# Mutating a nanobody against a Cellulomonas anti-anti-sigma factor

The target is an anti-anti-sigma factor from Cellulomonas.

Target sequence: MPPATPSDHRGPAGEVTTRTGTSDGIVVVLTGEVDAGLQPQMDAALDAVVRSGGAGGLVVDAEELTYIDSVGVSFLLRLREHTGGGRLTVLGTPPRVRTLLDLIGVTSRFDLHDRI

Starting nanobody, numbered sequentially along the chain: QVQLVESGGGSVQAGGSLRLSCAASGNTGGIFAMGWFRQGPGKEREGVASIFLRAGATYYTDSVKGRFTISQDNAKNTIYLQMNSLKPEDTAMYFCAGARRRPDDDSPNKIEPYWGRGTQVTVSS

This is the structural model for those sequences.
Amino acid sequence: MPPATPSDHRGPAGEVTTRTGTSDGIVVVLTGEVDAGLQPQMDAALDAVVRSGGAGGLVVDAEELTYIDSVGVSFLLRLREHTGGGRLTVLGTPPRVRTLLDLIGVTSRFDLHDRI
Amino acid sequence: QVQLVESGGGSVQAGGSLRLSCAASGNTGGIFAMGWFRQGPGKEREGVASIFLRAGATYYTDSVKGRFTISQDNAKNTIYLQMNSLKPEDTAMYFCAGARRRPDDDSPNKIEPYWGRGTQVTVSS
């Protein structure tokens, strides 16, 4: 049986990484298509956030993010748990991601900043 | 091109239950998430519950956790909201919403939102 056609379009390989910001916090960087295929990278990023203590210094950089699915949304919500009850700041939020978060009713948990 | 039709609203005494349905029709092939919003008297519309149709992941606003359950029947393109232990503050117009991925224009990751007309839920003390 042939494999699924390319019309499923996972797109260019995505990436989830972390870096230390100029403050004491962590920046989680989302690039490309963030989905279940990146689960190991998401787990590693969450682990880094947990180790750092996270709250008050956690930011998501979504400037290069192109796609996110339910696994990616769950990842964002898990990161939000480490903001000390505050909203998770997301920089460079694609319009598609803002629309998705609005439509599933979780936008109040985020401080969404648009792309420049 | 997508129509969302809510049903199941009505009046009930506090502590009672209602089940809302939202059926999607038309060009439904790209719908990947659906949910319920509500707008009470003098309040802003707020998200209540939502579901990613393929993965089955669900989200609830805090005030309804443990009382409301969202579910789906993909064969009928329908979601449900089972509302138990209803309180007067649950009184609102309840709207179904859907998110459709439309890959056929020059912005292939574009999401199209769809809204139903709403169904009234009234909970009396």

All structures and outcomes described here are computed predictions, not laboratory measurements.

## Step 1: S50E

Ser50, in the binder's CDR2, rests against target Ile104 and hydrogen-bonds to its backbone. With glutamate here, predicted affinity decreases sharply, and the starting design remains the incumbent. The variant cannot be placed reliably on the target, perhaps because a long, charged side chain does not fit beside this hydrophobic residue.

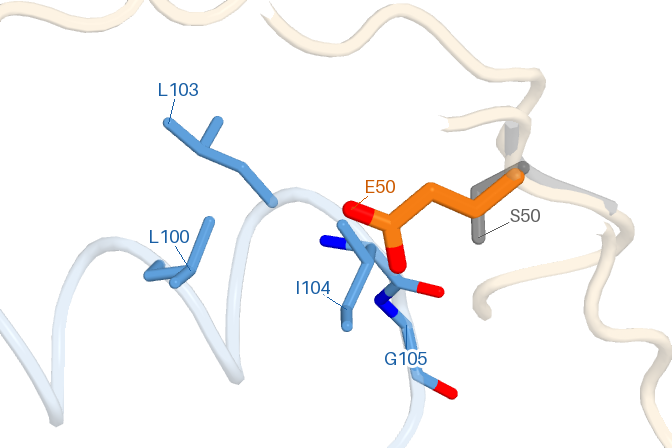
S50E is overlaid on the earlier pose near target Leu100, Leu103, Ile104 and Gly105, with the old side chain gray, the new one orange and target residues blue. In every panel, a dashed line is a polar contact in that particular model; the description keeps to bonds found in a majority of the models.

## Step 2: F32W

Binder Phe32, in CDR1, lies against target Leu100. Tryptophan makes the modelled interface deteriorate greatly and is discarded. No dependable binding mode emerges, which suggests that the double ring is too bulky.

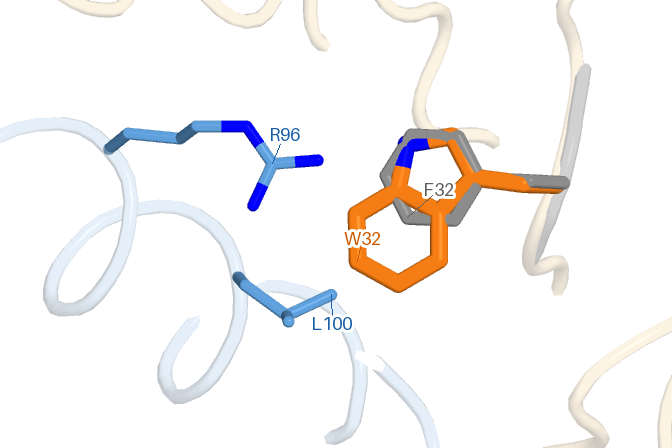
F32W is overlaid on the earlier pose beside target Arg96 and Leu100.

## Step 3: P113K

Pro113, in the binder's CDR3, touches target Leu103. Substituting lysine brings a large decrease in predicted affinity, so proline stays. The variant's placement is uncertain; a flexible, charged chain probably cannot replace a compact ring that restrains the loop.

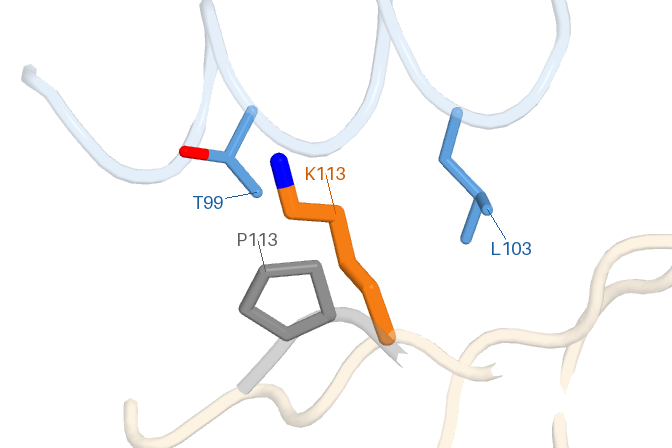
P113K is shown with target Thr99 and Leu103.

## Step 4: A55D

Binder Ala55, in CDR2, only grazes target Ser70. With aspartate, the modelled interface improves, and this variant becomes the incumbent.

Asp55 hydrogen-bonds to Ser70, and the nanobody repositions. Binder Phe32 now meets target Tyr67, while binder Arg101 and Lys110 engage target Glu33. Binder Phe52 and Pro113 leave target Leu100 and Leu103, respectively, and binder Tyr59 loses a hydrogen bond to target Ser74. The gain may come from the rearrangement as much as from the new bond.

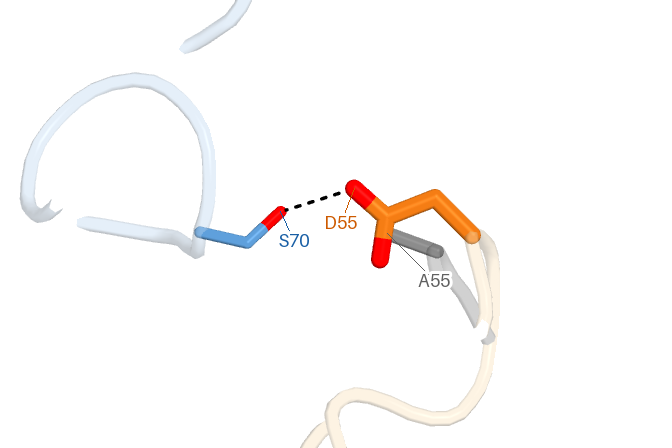
A55D is shown with target Ser70.

## Step 5: K110V

Lys110, in the binder's CDR3, forms a salt bridge with target Glu33 and lies along target Thr66, to which it makes a backbone-to-backbone hydrogen bond. Predicted affinity decreases with valine, and the incumbent stands.

Val110 merely brushes target Arg96. The binder shifts, and its Arg101 also loses a salt bridge to Glu33. Lysine's charge and reach seem to hold CDR3 against the target's loops.

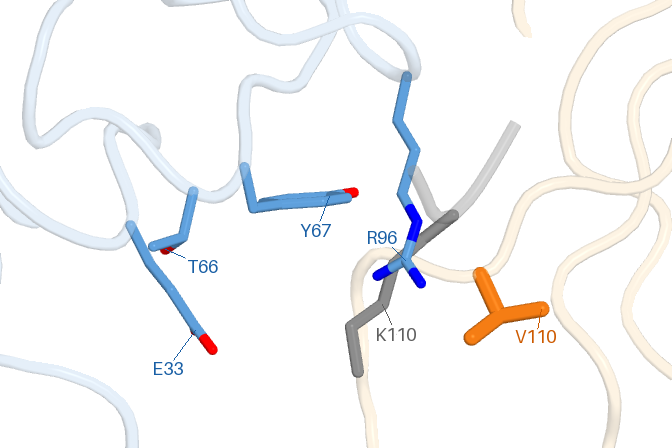
K110V is shown with target Glu33, Thr66, Tyr67 and Arg96.

## Step 6: F32Y

In the incumbent, binder Phe32 contacts target Tyr67 and Leu100. Tyrosine improves the modelled interface greatly and is carried forward with A55D.

Tyr32 keeps both contacts, reaches target Asp69 and hydrogen-bonds to the backbone of target Ile68. The added hydroxyl probably ties the ring to this loop without the bulk of tryptophan.

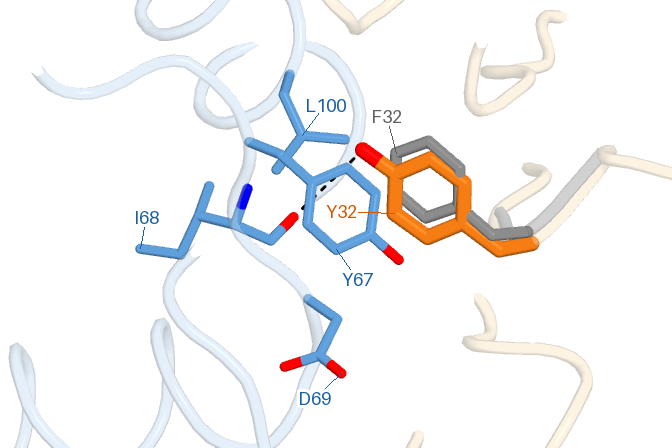
F32Y is shown with target Tyr67, Ile68, Asp69 and Leu100.

## Step 7: K110V

Valine is now tried in the Tyr32 background, where binder Lys110 still engages target Glu33 and Thr66. Predicted affinity decreases steeply, and lysine is retained.

Val110 finds no lasting partner. As the binder moves, its Tyr32 loses both target Asp69 and the hydrogen bond to target Ile68. Tyrosine's advantage thus appears to depend on an orientation that Lys110 helps maintain.

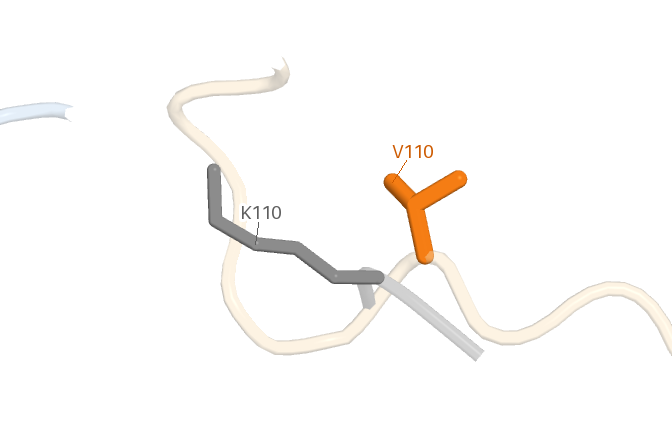
K110V is shown with the old binder overlaid on the new pose and no target residue near enough to draw.

## Step 8: P113A

Binder Pro113 now sits against target Arg96 and Thr99. On mutation to alanine, the modelled interface deteriorates markedly, leaving the incumbent in place.

Ala113 hardly reaches either residue. Nearby, binder Ile111 loses its backbone hydrogen bond to Arg96 and its contact with target Leu100. Since neither lysine nor alanine substitutes well, proline probably supplies both a fitting surface and the loop's shape.

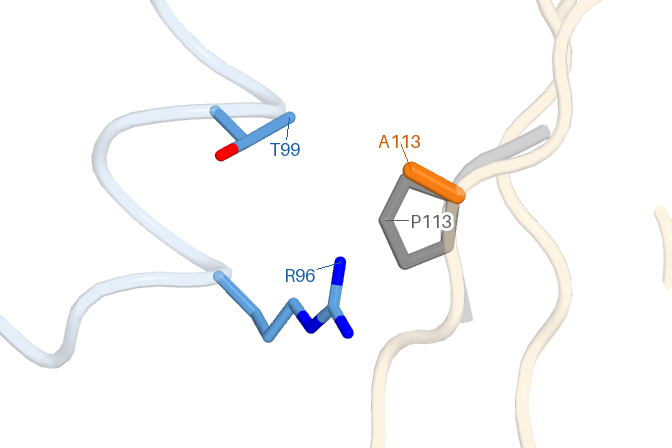
P113A is shown with target Arg96 and Thr99.

## Step 9: Y32L

Binder Tyr32 spans target Tyr67, Asp69 and Leu100 and bonds to the Ile68 backbone. Leucine causes a large decrease in predicted affinity and is not kept.

Leu32 retains only Leu100, and several CDR3 contacts disappear too. Hydrophobicity alone seems insufficient: the variants at this position point to a single aromatic ring, preferably with a hydroxyl.

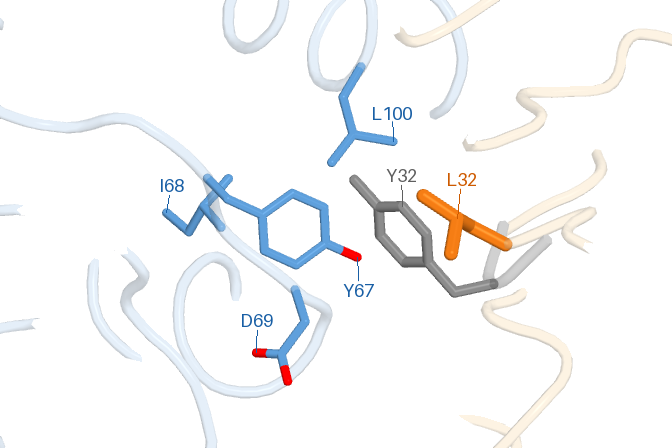
Y32L is shown with target Tyr67, Ile68, Asp69 and Leu100.

## Step 10: S50A

Binder Ser50 still touches target Ile104 and bonds to its backbone. The modelled interface deteriorates with alanine, so serine remains.

Ala50 preserves the contact but cannot form the hydrogen bond, and binder Ile111 slips from target Leu100. Together with the much larger penalty for glutamate, this suggests a need for a small hydrogen-bond donor.

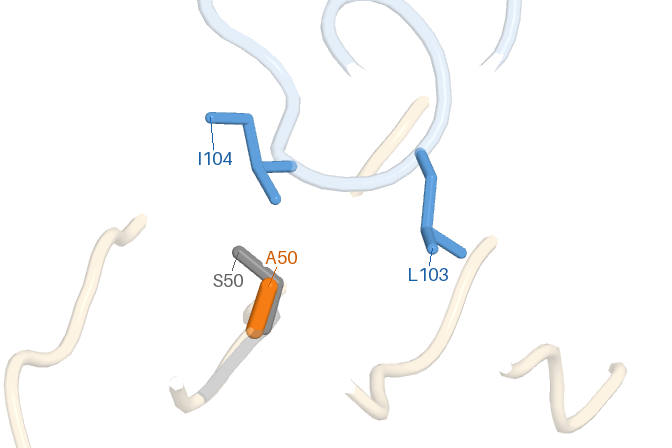
S50A is shown with target Leu103 and Ile104.

## Step 11: F52G

Phe52, in the binder's CDR2, covers target Asp69, Ser70 and Ile104. Predicted affinity decreases greatly with glycine, and the mutation is dropped. No trustworthy arrangement is found for the complex. Removing the ring probably leaves a gap in the interface and may also loosen CDR2.

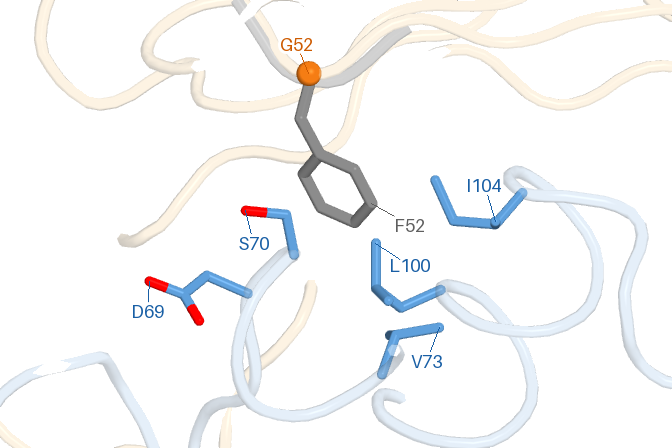
F52G is overlaid on the earlier pose near target Asp69, Ser70, Val73, Leu100 and Ile104.

## Step 12: A57I

Binder Ala57, also in CDR2, makes only glancing contact with target Ser70. Isoleucine increases predicted affinity and joins the incumbent.

Ile57 likewise just skims Ser70, so the contacts do not explain the gain. The branched side chain might steady the loop, but that is conjecture.

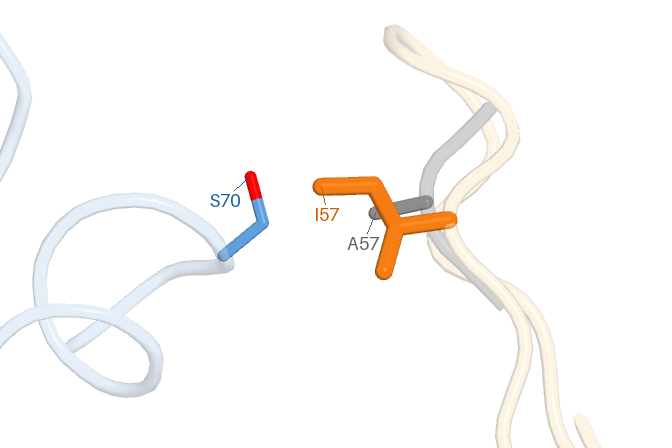
A57I is shown with target Ser70.

## Step 13: R101K

Arg101, in the binder's CDR3, forms a salt bridge with target Glu33 and leans on target Tyr67. Lysine leaves predicted affinity essentially unchanged, and the incumbent keeps arginine.

Lys101 reproduces both interactions, suggesting that either long, positively charged side chain serves here.

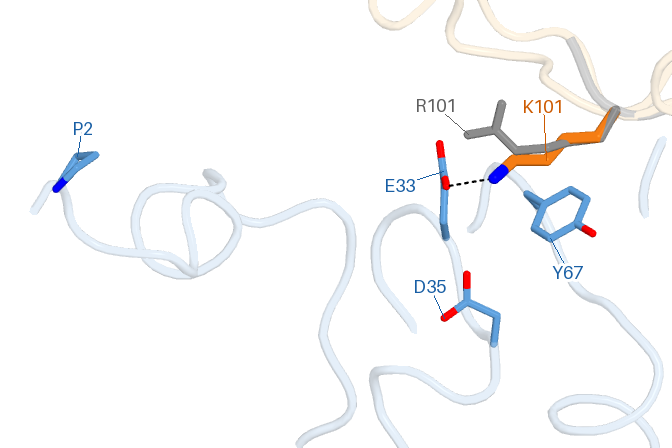
R101K is shown with target Pro2, Glu33, Asp35 and Tyr67.

## Step 14: Y59I

Binder Tyr59, in CDR2, lies across target Leu77, Ile104 and Val106. With isoleucine the modelled interface deteriorates, so tyrosine stays.

Ile59 keeps Ile104 and Val106 but loses Leu77. It is probably too short to span this hydrophobic patch.

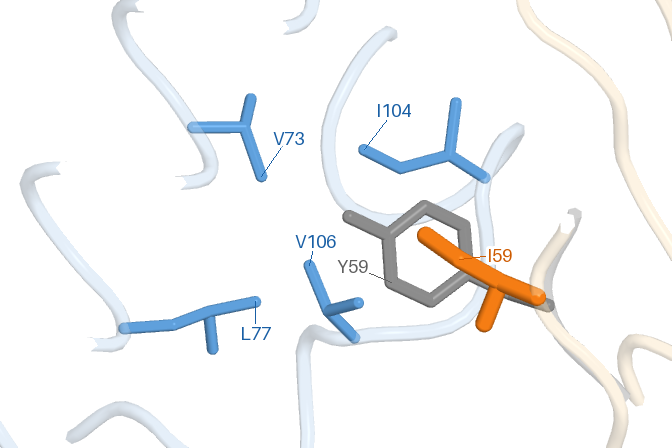
Y59I is shown with target Val73, Leu77, Ile104 and Val106.

## Step 15: G35F

Gly35, in the binder's CDR1, lies just within reach of target Leu103. Phenylalanine decreases predicted affinity severely and is rejected. The variant has no convincing placement, probably because the ring takes up space that Leu103 or neighboring binder residues need.

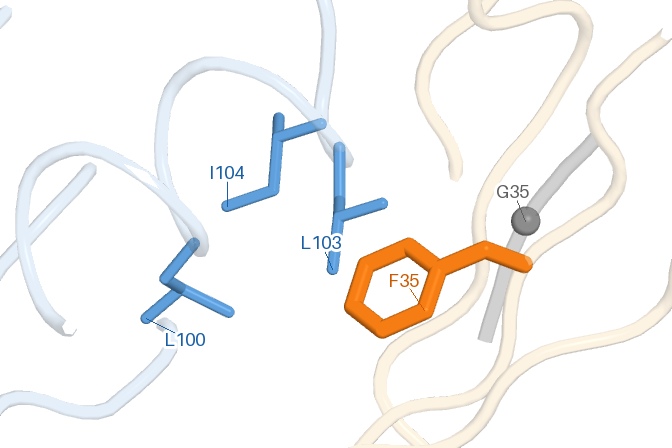
G35F is shown with target Leu100, Leu103 and Ile104.

## The F32Y/A55D/A57I design

The best design overall carries F32Y/A55D/A57I. Its interface is modelled with confidence, and its predicted affinity is far higher than that of the starting nanobody.

Final sequence: QVQLVESGGGSVQAGGSLRLSCAASGNTGGIYAMGWFRQGPGKEREGVASIFLRDGITYYTDSVKGRFTISQDNAKNTIYLQMNSLKPEDTAMYFCAGARRRPDDDSPNKIEPYWGRGTQVTVSS

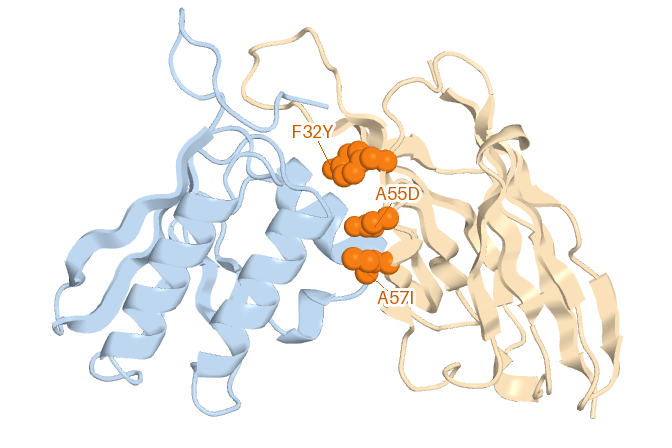
The final complex shows the target in pale blue, the binder in pale orange and the side chains that differ from the start as orange spheres.

## What this target wants from a binder

The predictions favor close, largely hydrophobic coverage of the target's helical surface around Leu100, Leu103 and Ile104. Binder Phe52 and Tyr59 provide broad aromatic rings, while Pro113 appears to position Ile111 against target Arg96, Val97 and Leu100. Binder Phe37, Ala97 and Trp115 also make contact but were not varied.

Around that surface, the predictions favor specific polar partners. On the binder, these are Tyr32 for the backbone of target Ile68, Ser50 for the backbone of target Ile104, and Asp55 for target Ser70. Target Glu33 is met by binder Lys110 and by either arginine or lysine at 101. Isoleucine is preferred to alanine at 57, for unclear reasons.

In the binder, the predictions argue against added bulk at 35, glutamate or alanine at 50, and tryptophan or leucine at 32. They also disfavor giving up the rings at 52, 59 and 113, or trading the long, charged Lys110 for a short hydrophobic side chain.